# An antibody Fv against a DUF4919 domain-containing protein

The binder covered a mostly helical surface of the DUF4919 domain-containing protein from Cytophagales bacterium WSM2-2, where aromatic rings and methionines lay among polar and charged side chains.

Target sequence: MNINELSDNELNIFQQVISLCGTMEEKSKQLKDSGTFDKYREIHNQYLRLINTTEDKEEFNEALKRLIFLNWYHMMEPSCFTGLWELDGDTIHESYLHLNDYLKTNKADGELKWMVSYYSHNDWTILLYSEKEMPELTAFVKSVDRTKSHLPDKDVLAKTMIDRGQMGKYFASM

Starting Fv: VH: QVQLQQSGAELMKPGASVKISCKATGYIIKHGLTAWVKQRPGHGLEWIGEINLFYDYINYNEKFKGKATFTADTSSNTAYMQLSSLTSEDSAVYYCARLIGLPYARFYWGQGTTLTVSS VL: DIQMTQTTSSLSASLGDRVTISCRASQDISNELNWYQQKPDGTVKLLIYYTSNLHSGVPSRFSGSGSGTDYSLTISNLEQEDIATYFCQQYYSYPLTFGGGTKLEIK

Modelled complex:
Amino acid sequence: MNINELSDNELNIFQQVISLCGTMEEKSKQLKDSGTFDKYREIHNQYLRLINTTEDKEEFNEALKRLIFLNWYHMMEPSCFTGLWELDGDTIHESYLHLNDYLKTNKADGELKWMVSYYSHNDWTILLYSEKEMPELTAFVKSVDRTKSHLPDKDVLAKTMIDRGQMGKYFASM
Amino acid sequence: QVQLQQSGAELMKPGASVKISCKATGYIIKHGLTAWVKQRPGHGLEWIGEINLFYDYINYNEKFKGKATFTADTSSNTAYMQLSSLTSEDSAVYYCARLIGLPYARFYWGQGTTLTVSS
Amino acid sequence: DIQMTQTTSSLSASLGDRVTISCRASQDISNELNWYQQKPDGTVKLLIYYTSNLHSGVPSRFSGSGSGTDYSLTISNLEQEDIATYFCQQYYSYPLTFGGGTKLEIK
Repeated sequence: MNINELSDNELNIFQQVISLCGTMEEKSKQLKDSGTFDKYREIHNQYLRLINTTEDKEEFNEALKRLIFLNWYHMMEPSCFTGLWELDGDTIHESYLHLNDYLKTNKADGELKWMVSYYSHNDWTILLYSEKEMPELTAFVKSVDRTKSHLPDKDVLAKTMIDRGQMGKYFASM
Repeated sequence: QVQLQQSGAELMKPGASVKISCKATGYIIKHGLTAWVKQRPGHGLEWIGEINLFYDYINYNEKFKGKATFTADTSSNTAYMQLSSLTSEDSAVYYCARLIGLPYARFYWGQGTTLTVSS
Repeated sequence: DIQMTQTTSSLSASLGDRVTISCRASQDISNELNWYQQKPDGTVKLLIYYTSNLHSGVPSRFSGSGSGTDYSLTISNLEQEDIATYFCQQYYSYPLTFGGGTKLEIK
């Protein structure tokens, strides 16, 4: 499955979620009963498979950005709003190994760095996975100045976040 | 870490309206679930309700319907609660709080805003 | 609505003591209960979530227990900074409700 097909699948889930009525508990039950949590778990796994198989550097970078976003997002917001529930721990772990290697080898671009800096306002979301085996990621997260937003100007986000899965919708809504 | 900074103390007359602000850092307020809580001396803590603008979700405690109105300004990353038709019963400390997304309803609180309604 | 009752409104203890603060729900809440600390300056922070899980950065002298309708917060080896009011909060059903609070003072 390629990056564009994964974007379409995330959009379908987003549209399902925004159409739900009821309390948070009722919405969660609807998402569980429809198999939506299982579908999004598979999309998350597919992003990692894409990272492991693609020879396209730009596709690799984009998939990594989206994968790390989903790791953070599912810990930060209720599943009835995100569609994300019980992501695979092995997938999360391996995604952070890729990020650590990117930081270690100086391959992380400016966008990935400001994104990880933004996530690091809640550093426990990353440190839970990184602290034993991922020294470069751990050092990066611990060095982040939490008094700063780290976000680009909203005009930049509006232009650069088009058609980039739920990550794009999140950052474009600034 | 999630940080919420509330507006300063307010002194109001009965019948007026007031708008209390809650500025967020560490996340985009539009995407977060923001709760509001009232604390009066001798009455403990009361959950007023909660809002998530991105998902167009608002849940008011029935006791506060018509009294409280939730909004947010995404450009300033700030949530608001407006209280209308103020009476002395509205004199309290008001907190905003952010719910963290696991099923455990964990709230991280602002510093509180004191409202005094007196004639 | 689920009523949360903390029958002890204030409690006085000595440094180093062990204290237990009780909270009772008007119905079974299936351990969906959190504990919060409110300092005298009004600052509120989470201590315990889901009955017994210690929130990150909270000292290990705090612990929670209970089930059904009966829950408790235990503070061992009391320290000066533990001067605060302690609230339980249920999230089993809306509206979310809080106990009346227990004010802890050090002799």

All structures and binding outcomes here were computational estimates, and none was measured. Numbering is sequential along each chain; binder residues are marked VH or VL, and unmarked residues are the target's.

At the start, CDR-H1 lay against Tyr118 and Tyr170, CDR-H2 gathered around Phe81, and CDR-H3 reached Met76, Glu77 and Trp85. Each mutant was built on the best design so far and compared with it.

## The loops around Met76, Phe81 and Tyr170

VH L99I + VH G101S + VL Y94F was predicted to weaken binding greatly. VH Gly101 had formed a backbone-to-backbone hydrogen bond with Met76, while the other two residues only grazed the target. The mutant could not be placed reliably, leaving its contacts unknown. A side chain at VH 101 may have disturbed a backbone shape that suited glycine.

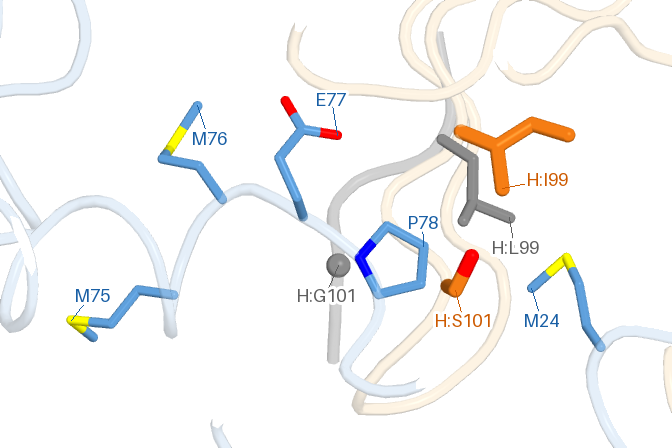
VH G101S + VH L99I overlaid on the earlier pose near Met76 and Glu77, with old side chains gray, new ones orange and target residues blue. These views use one predicted model apiece and draw its polar contacts as dashes; a bond that most other predictions lack is treated as absent in the text.

With VH H31D + VH N52D, predicted affinity was much lower. VH His31 had rested against Tyr170 and hydrogen-bonded to its backbone and to Ser173; VH Asn52 had touched Phe81. No dependable pose emerged, but new carboxylates would plausibly be unwelcome among aromatic rings and near acidic Glu77.

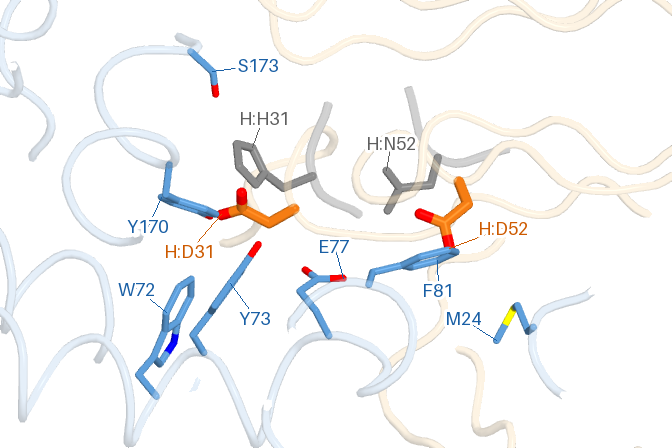
VH H31D + VH N52D superimposed on the earlier pose, with Glu77, Phe81 and Tyr170.

VH H31I + VH G101Y came out behind in the prediction, with its placement uncertain. Isoleucine could not supply the side-chain hydrogen bonds of VH His31, and tyrosine added a large ring where the loop had met Met76. Either could have been responsible.

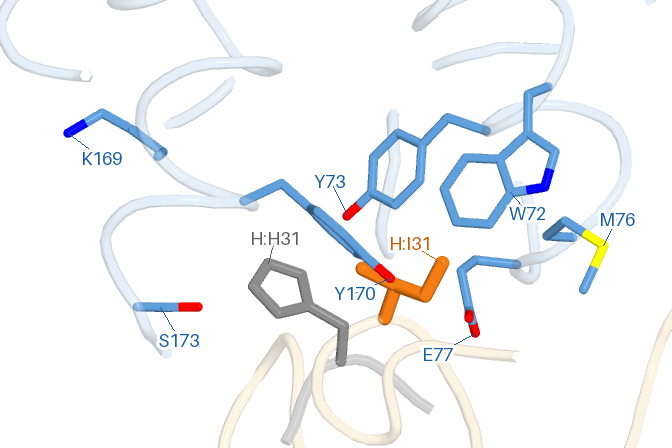
VH H31I on the earlier pose beside Tyr170 and Ser173.

VH Y57H + VH L99E left predicted binding about the same and was not kept. VH His57 lay against Met24 and Phe81 as tyrosine had, suggesting that a smaller ring could serve there. VH Glu99, like the leucine, only brushed Met76, perhaps explaining why its charge was tolerated. Elsewhere, VH Leu33 lost contact with Met24.

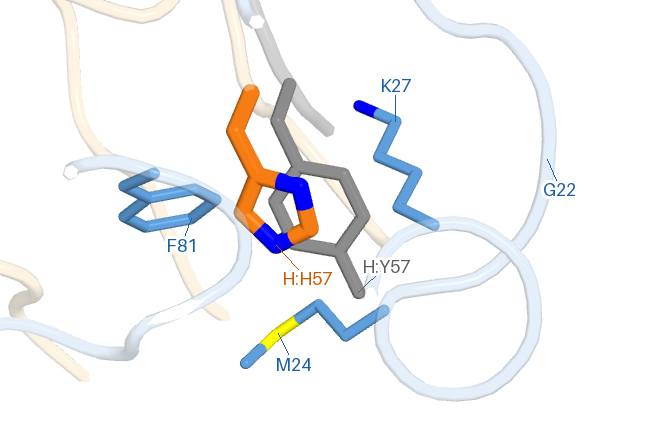
VH Y57H with Met24, Lys27 and Phe81.

Predicted affinity fell sharply for VH F54R + VH G101Y, and the model gave no trustworthy arrangement. VH Phe54 had leaned on Phe14 and Ser173. Since the earlier mutant containing VH G101Y had lost less, exchanging this ring for a flexible, charged side chain seemed costlier than VH H31I in that background.

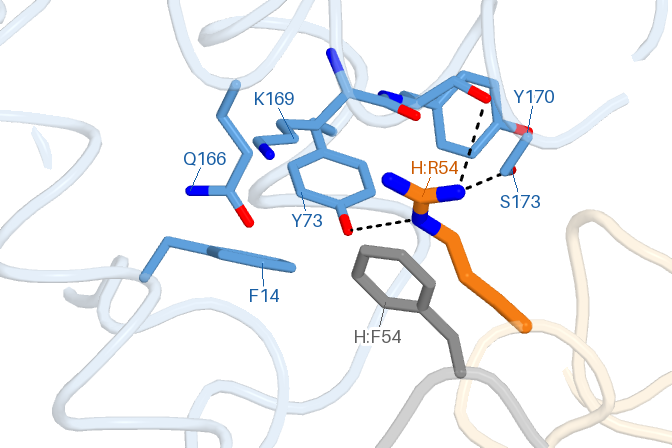
VH F54R near Phe14, Lys169 and Ser173.

## CDR-H1 and its neighbouring loops

VH I28W + VH G32K + VL Y94K came out far behind in the prediction. VH Ile28 had nestled among Tyr118, Tyr170 and Met174, its backbone hydrogen-bonded to Tyr118. VH Gly32 had skimmed Glu77, and VL Tyr94 had skimmed Met24 and Glu25. The lysines thus had acidic partners nearby, but no settled pose showed any pairing. Added bulk in CDR-H1 may have outweighed the attraction.

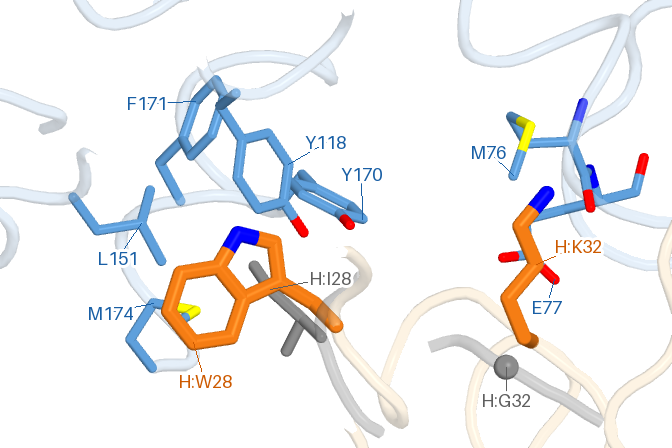
VH I28W + VH G32K overlaid on the earlier pose, with Glu77, Tyr118 and Tyr170.

VH I28T + VH H31P + VH P103A was predicted to weaken binding. The replacements reduced the nonpolar surface at VH 28, removed the hydrogen-bonding ring of VH His31, and trimmed VH Pro103, which had sat against Trp85. The new contacts were too uncertain to show which mattered.

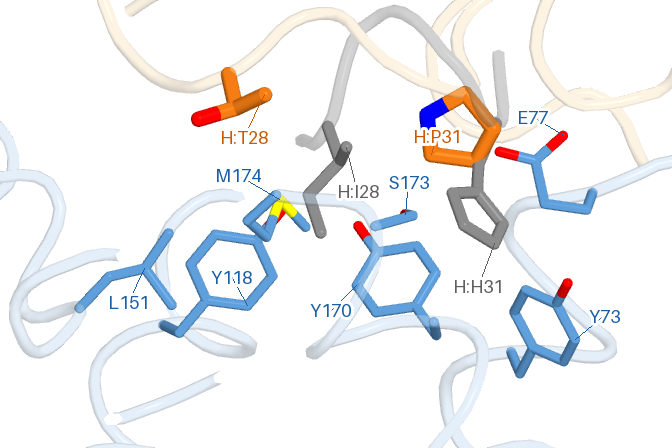
VH I28T + VH H31P beside Tyr118, Tyr170 and Met174.

For VH I28T + VH G101S + VH P103A, predicted affinity was far lower, again without a reliable pose. This mutant shared two replacements with the previous one, yet lost more despite retaining VH His31. That suggested the glycine next to Met76 was harder to replace than the histidine.

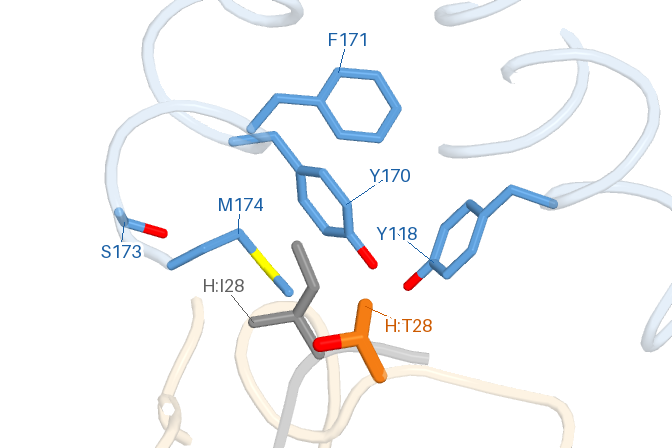
VH I28T placed on the earlier pose near Tyr118, Tyr170 and Met174.

A large drop in predicted affinity also followed VH G26E + VH G101L. VH Gly26 had lain at the fringe of Tyr118, His121 and Asn122. The mutant's position was unresolved, but both replacements restricted a flexible backbone, and leucine may have crowded the approach to Met76.

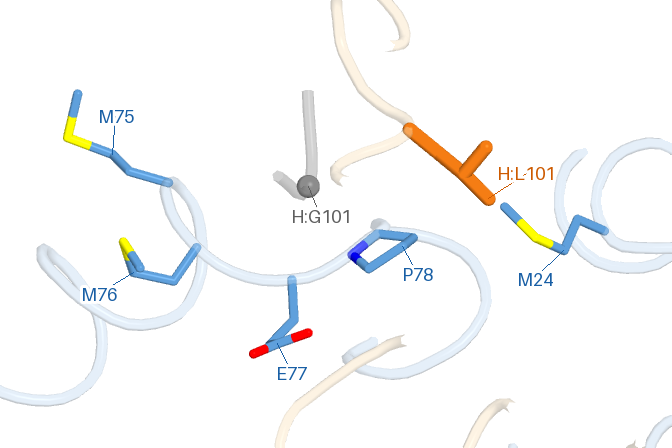
VH G101L on the earlier pose, with Met76, Glu77 and Pro78.

VH I28F + VH G101E + VL Y94K was predicted to weaken binding severely and yielded no credible pose. Phenylalanine preserved the hydrophobic character of VH Ile28 but changed its shape, while glutamate brought bulk and negative charge toward Glu77. Their effects could not be separated from that of the VL lysine.

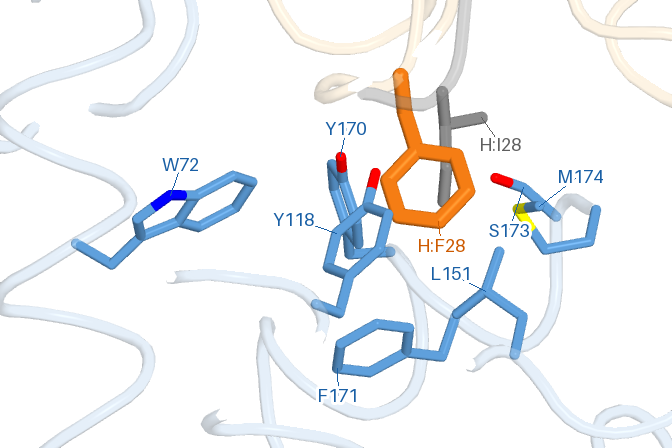
VH I28F superimposed on the earlier pose among Tyr118, Tyr170 and Phe171.

VH H31W + VH F54Y + VH Y55W finished far behind in the prediction. VH Tyr55 had contacted Val17 and Phe81 and hydrogen-bonded to Tyr73, Gln166 and the Phe81 backbone. Tryptophan lacks its hydroxyl, and all three side chains grew. Lost polar contacts and crowding were plausible causes, though the complex could not be modelled with confidence.

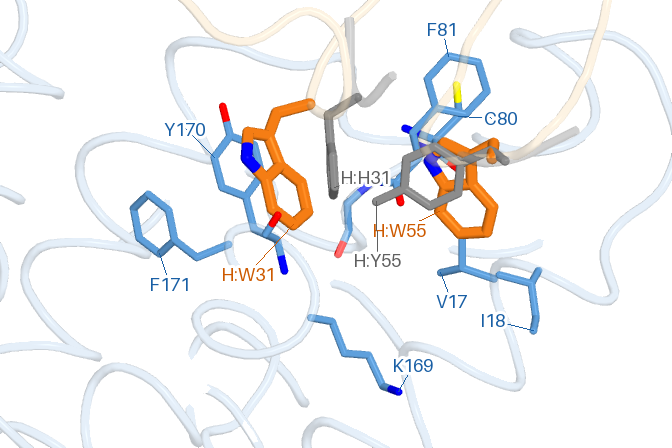
VH Y55W + VH H31W overlaid on the earlier pose near Val17, Phe81 and Tyr170.

## CDR-H3 along His74 to Pro78

VH H31P + VH L102I was predicted to strengthen binding and replaced the starting Fv as the best design so far. VH Leu102 had scarcely reached His74, whereas isoleucine, branched closer to the backbone, fitted against Met75, Glu77 and Pro78. VH Pro31 stayed against Tyr170 without histidine's hydrogen bonds, and VH Tyr55 gained contact with Phe14. The closer CDR-H3 fit was a likely contributor, although neither replacement was tested alone.

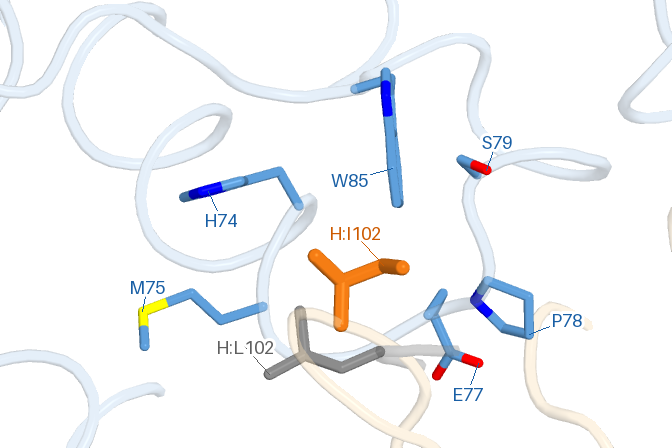
VH L102I with His74, Met75, Glu77 and Pro78.

On that background, VH G26R + VH G101P + VH I102S lowered predicted affinity. VH Arg26 came against Arg146, bringing like charges together. VH Pro101 touched Met76, Glu77 and Pro78, but the backbone hydrogen bond was gone, consistent with proline's lack of an amide hydrogen. VH Ser102 hydrogen-bonded to the His74 backbone and retained Met75 while giving up Glu77 and Pro78. VH Ile28 also traded Leu151, Tyr170 and Phe171 for His121. The new contacts apparently did not repay these costs.

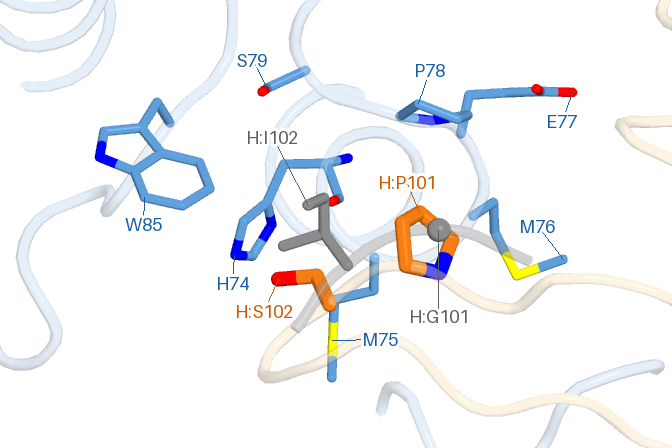
VH I102S + VH G101P along His74, Met75, Met76 and Pro78.

## CDR-H1 and CDR-H2 between Met174 and Phe81

VH I28S + VH P31H + VH N52Y came out far ahead in the prediction and was carried forward. VH Tyr52 kept asparagine's contact with Phe81 and added a hydrogen bond to Glu77, suiting a site both aromatic and polar. The restored VH His31 regained its bonds to Ser173 and the Tyr170 backbone and also touched Met174. VH Ser28 kept only Met174, losing the Tyr118 bond and its other nonpolar neighbours, while VH Lys30 gained a hydrogen bond to the Ser173 backbone. VH Leu33 and VH Tyr55 shed some packing. The polar gains may have outweighed these losses, but no single replacement could be credited.

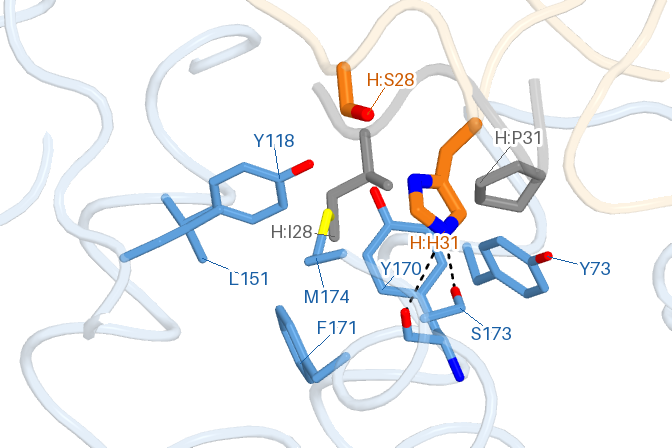
VH I28S + VH P31H beside Tyr170, Ser173 and Met174.

With VH Y52D + VH F54Y + VH I102G, predicted affinity was much lower and the pose indeterminate. Aspartate put a negative charge where VH Tyr52 had bonded to Glu77, and VH Tyr54 added a hydroxyl to the ring that had met Phe14. Glycine removed the VH Ile102 side chain, which by then spanned Glu77, Pro78, Ser79 and Trp85. Any of these could have hurt.

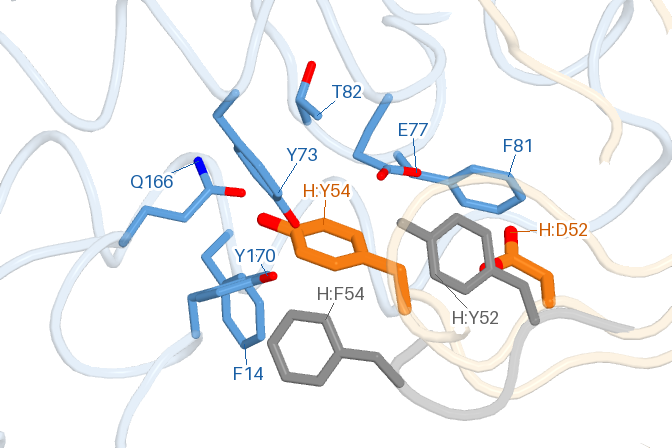
VH F54Y + VH Y52D on the earlier pose near Phe14, Glu77 and Phe81.

## The whole interface

The best design overall differed from the start by VH I28S + VH N52Y + VH L102I, and its predicted affinity was far higher, with a confidently modelled interface.

Final Fv: VH: QVQLQQSGAELMKPGASVKISCKATGYSIKHGLTAWVKQRPGHGLEWIGEIYLFYDYINYNEKFKGKATFTADTSSNTAYMQLSSLTSEDSAVYYCARLIGIPYARFYWGQGTTLTVSS VL: DIQMTQTTSSLSASLGDRVTISCRASQDISNELNWYQQKPDGTVKLLIYYTSNLHSGVPSRFSGSGSGTDYSLTISNLEQEDIATYFCQQYYSYPLTFGGGTKLEIK

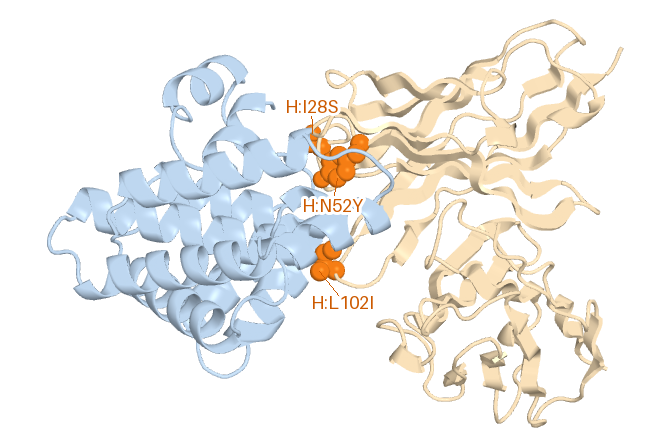
The final complex, with the target pale blue, the binder pale orange and side chains that differ from the start as orange spheres.

The predictions favored an interface carried mainly by VH. In CDR-H3, that meant VH Arg98 in a salt bridge with Glu77, VH Gly101 bonded to the Met76 backbone, and nonpolar side chains at VH 100, 102 and 103 covering Met76, Trp124, Pro78 and Trp85. In CDR-H2, they favored tyrosines at VH 52 and 55, combining Phe81 contact with hydrogen bonds, along with phenylalanine at VH 54 and a ring at VH 57. In CDR-H1, the preferred pairing was a small serine at VH 28 with a hydrogen-bonding histidine at VH 31, although proline there also appeared in a predicted improvement.

The predictions went against every mutant that replaced VH Gly101 or VH Phe54, put aspartate at VH 52, or put a large aromatic at VH 28. Those replacements always came with others, so they were changes to avoid provisionally, with their individual costs unresolved.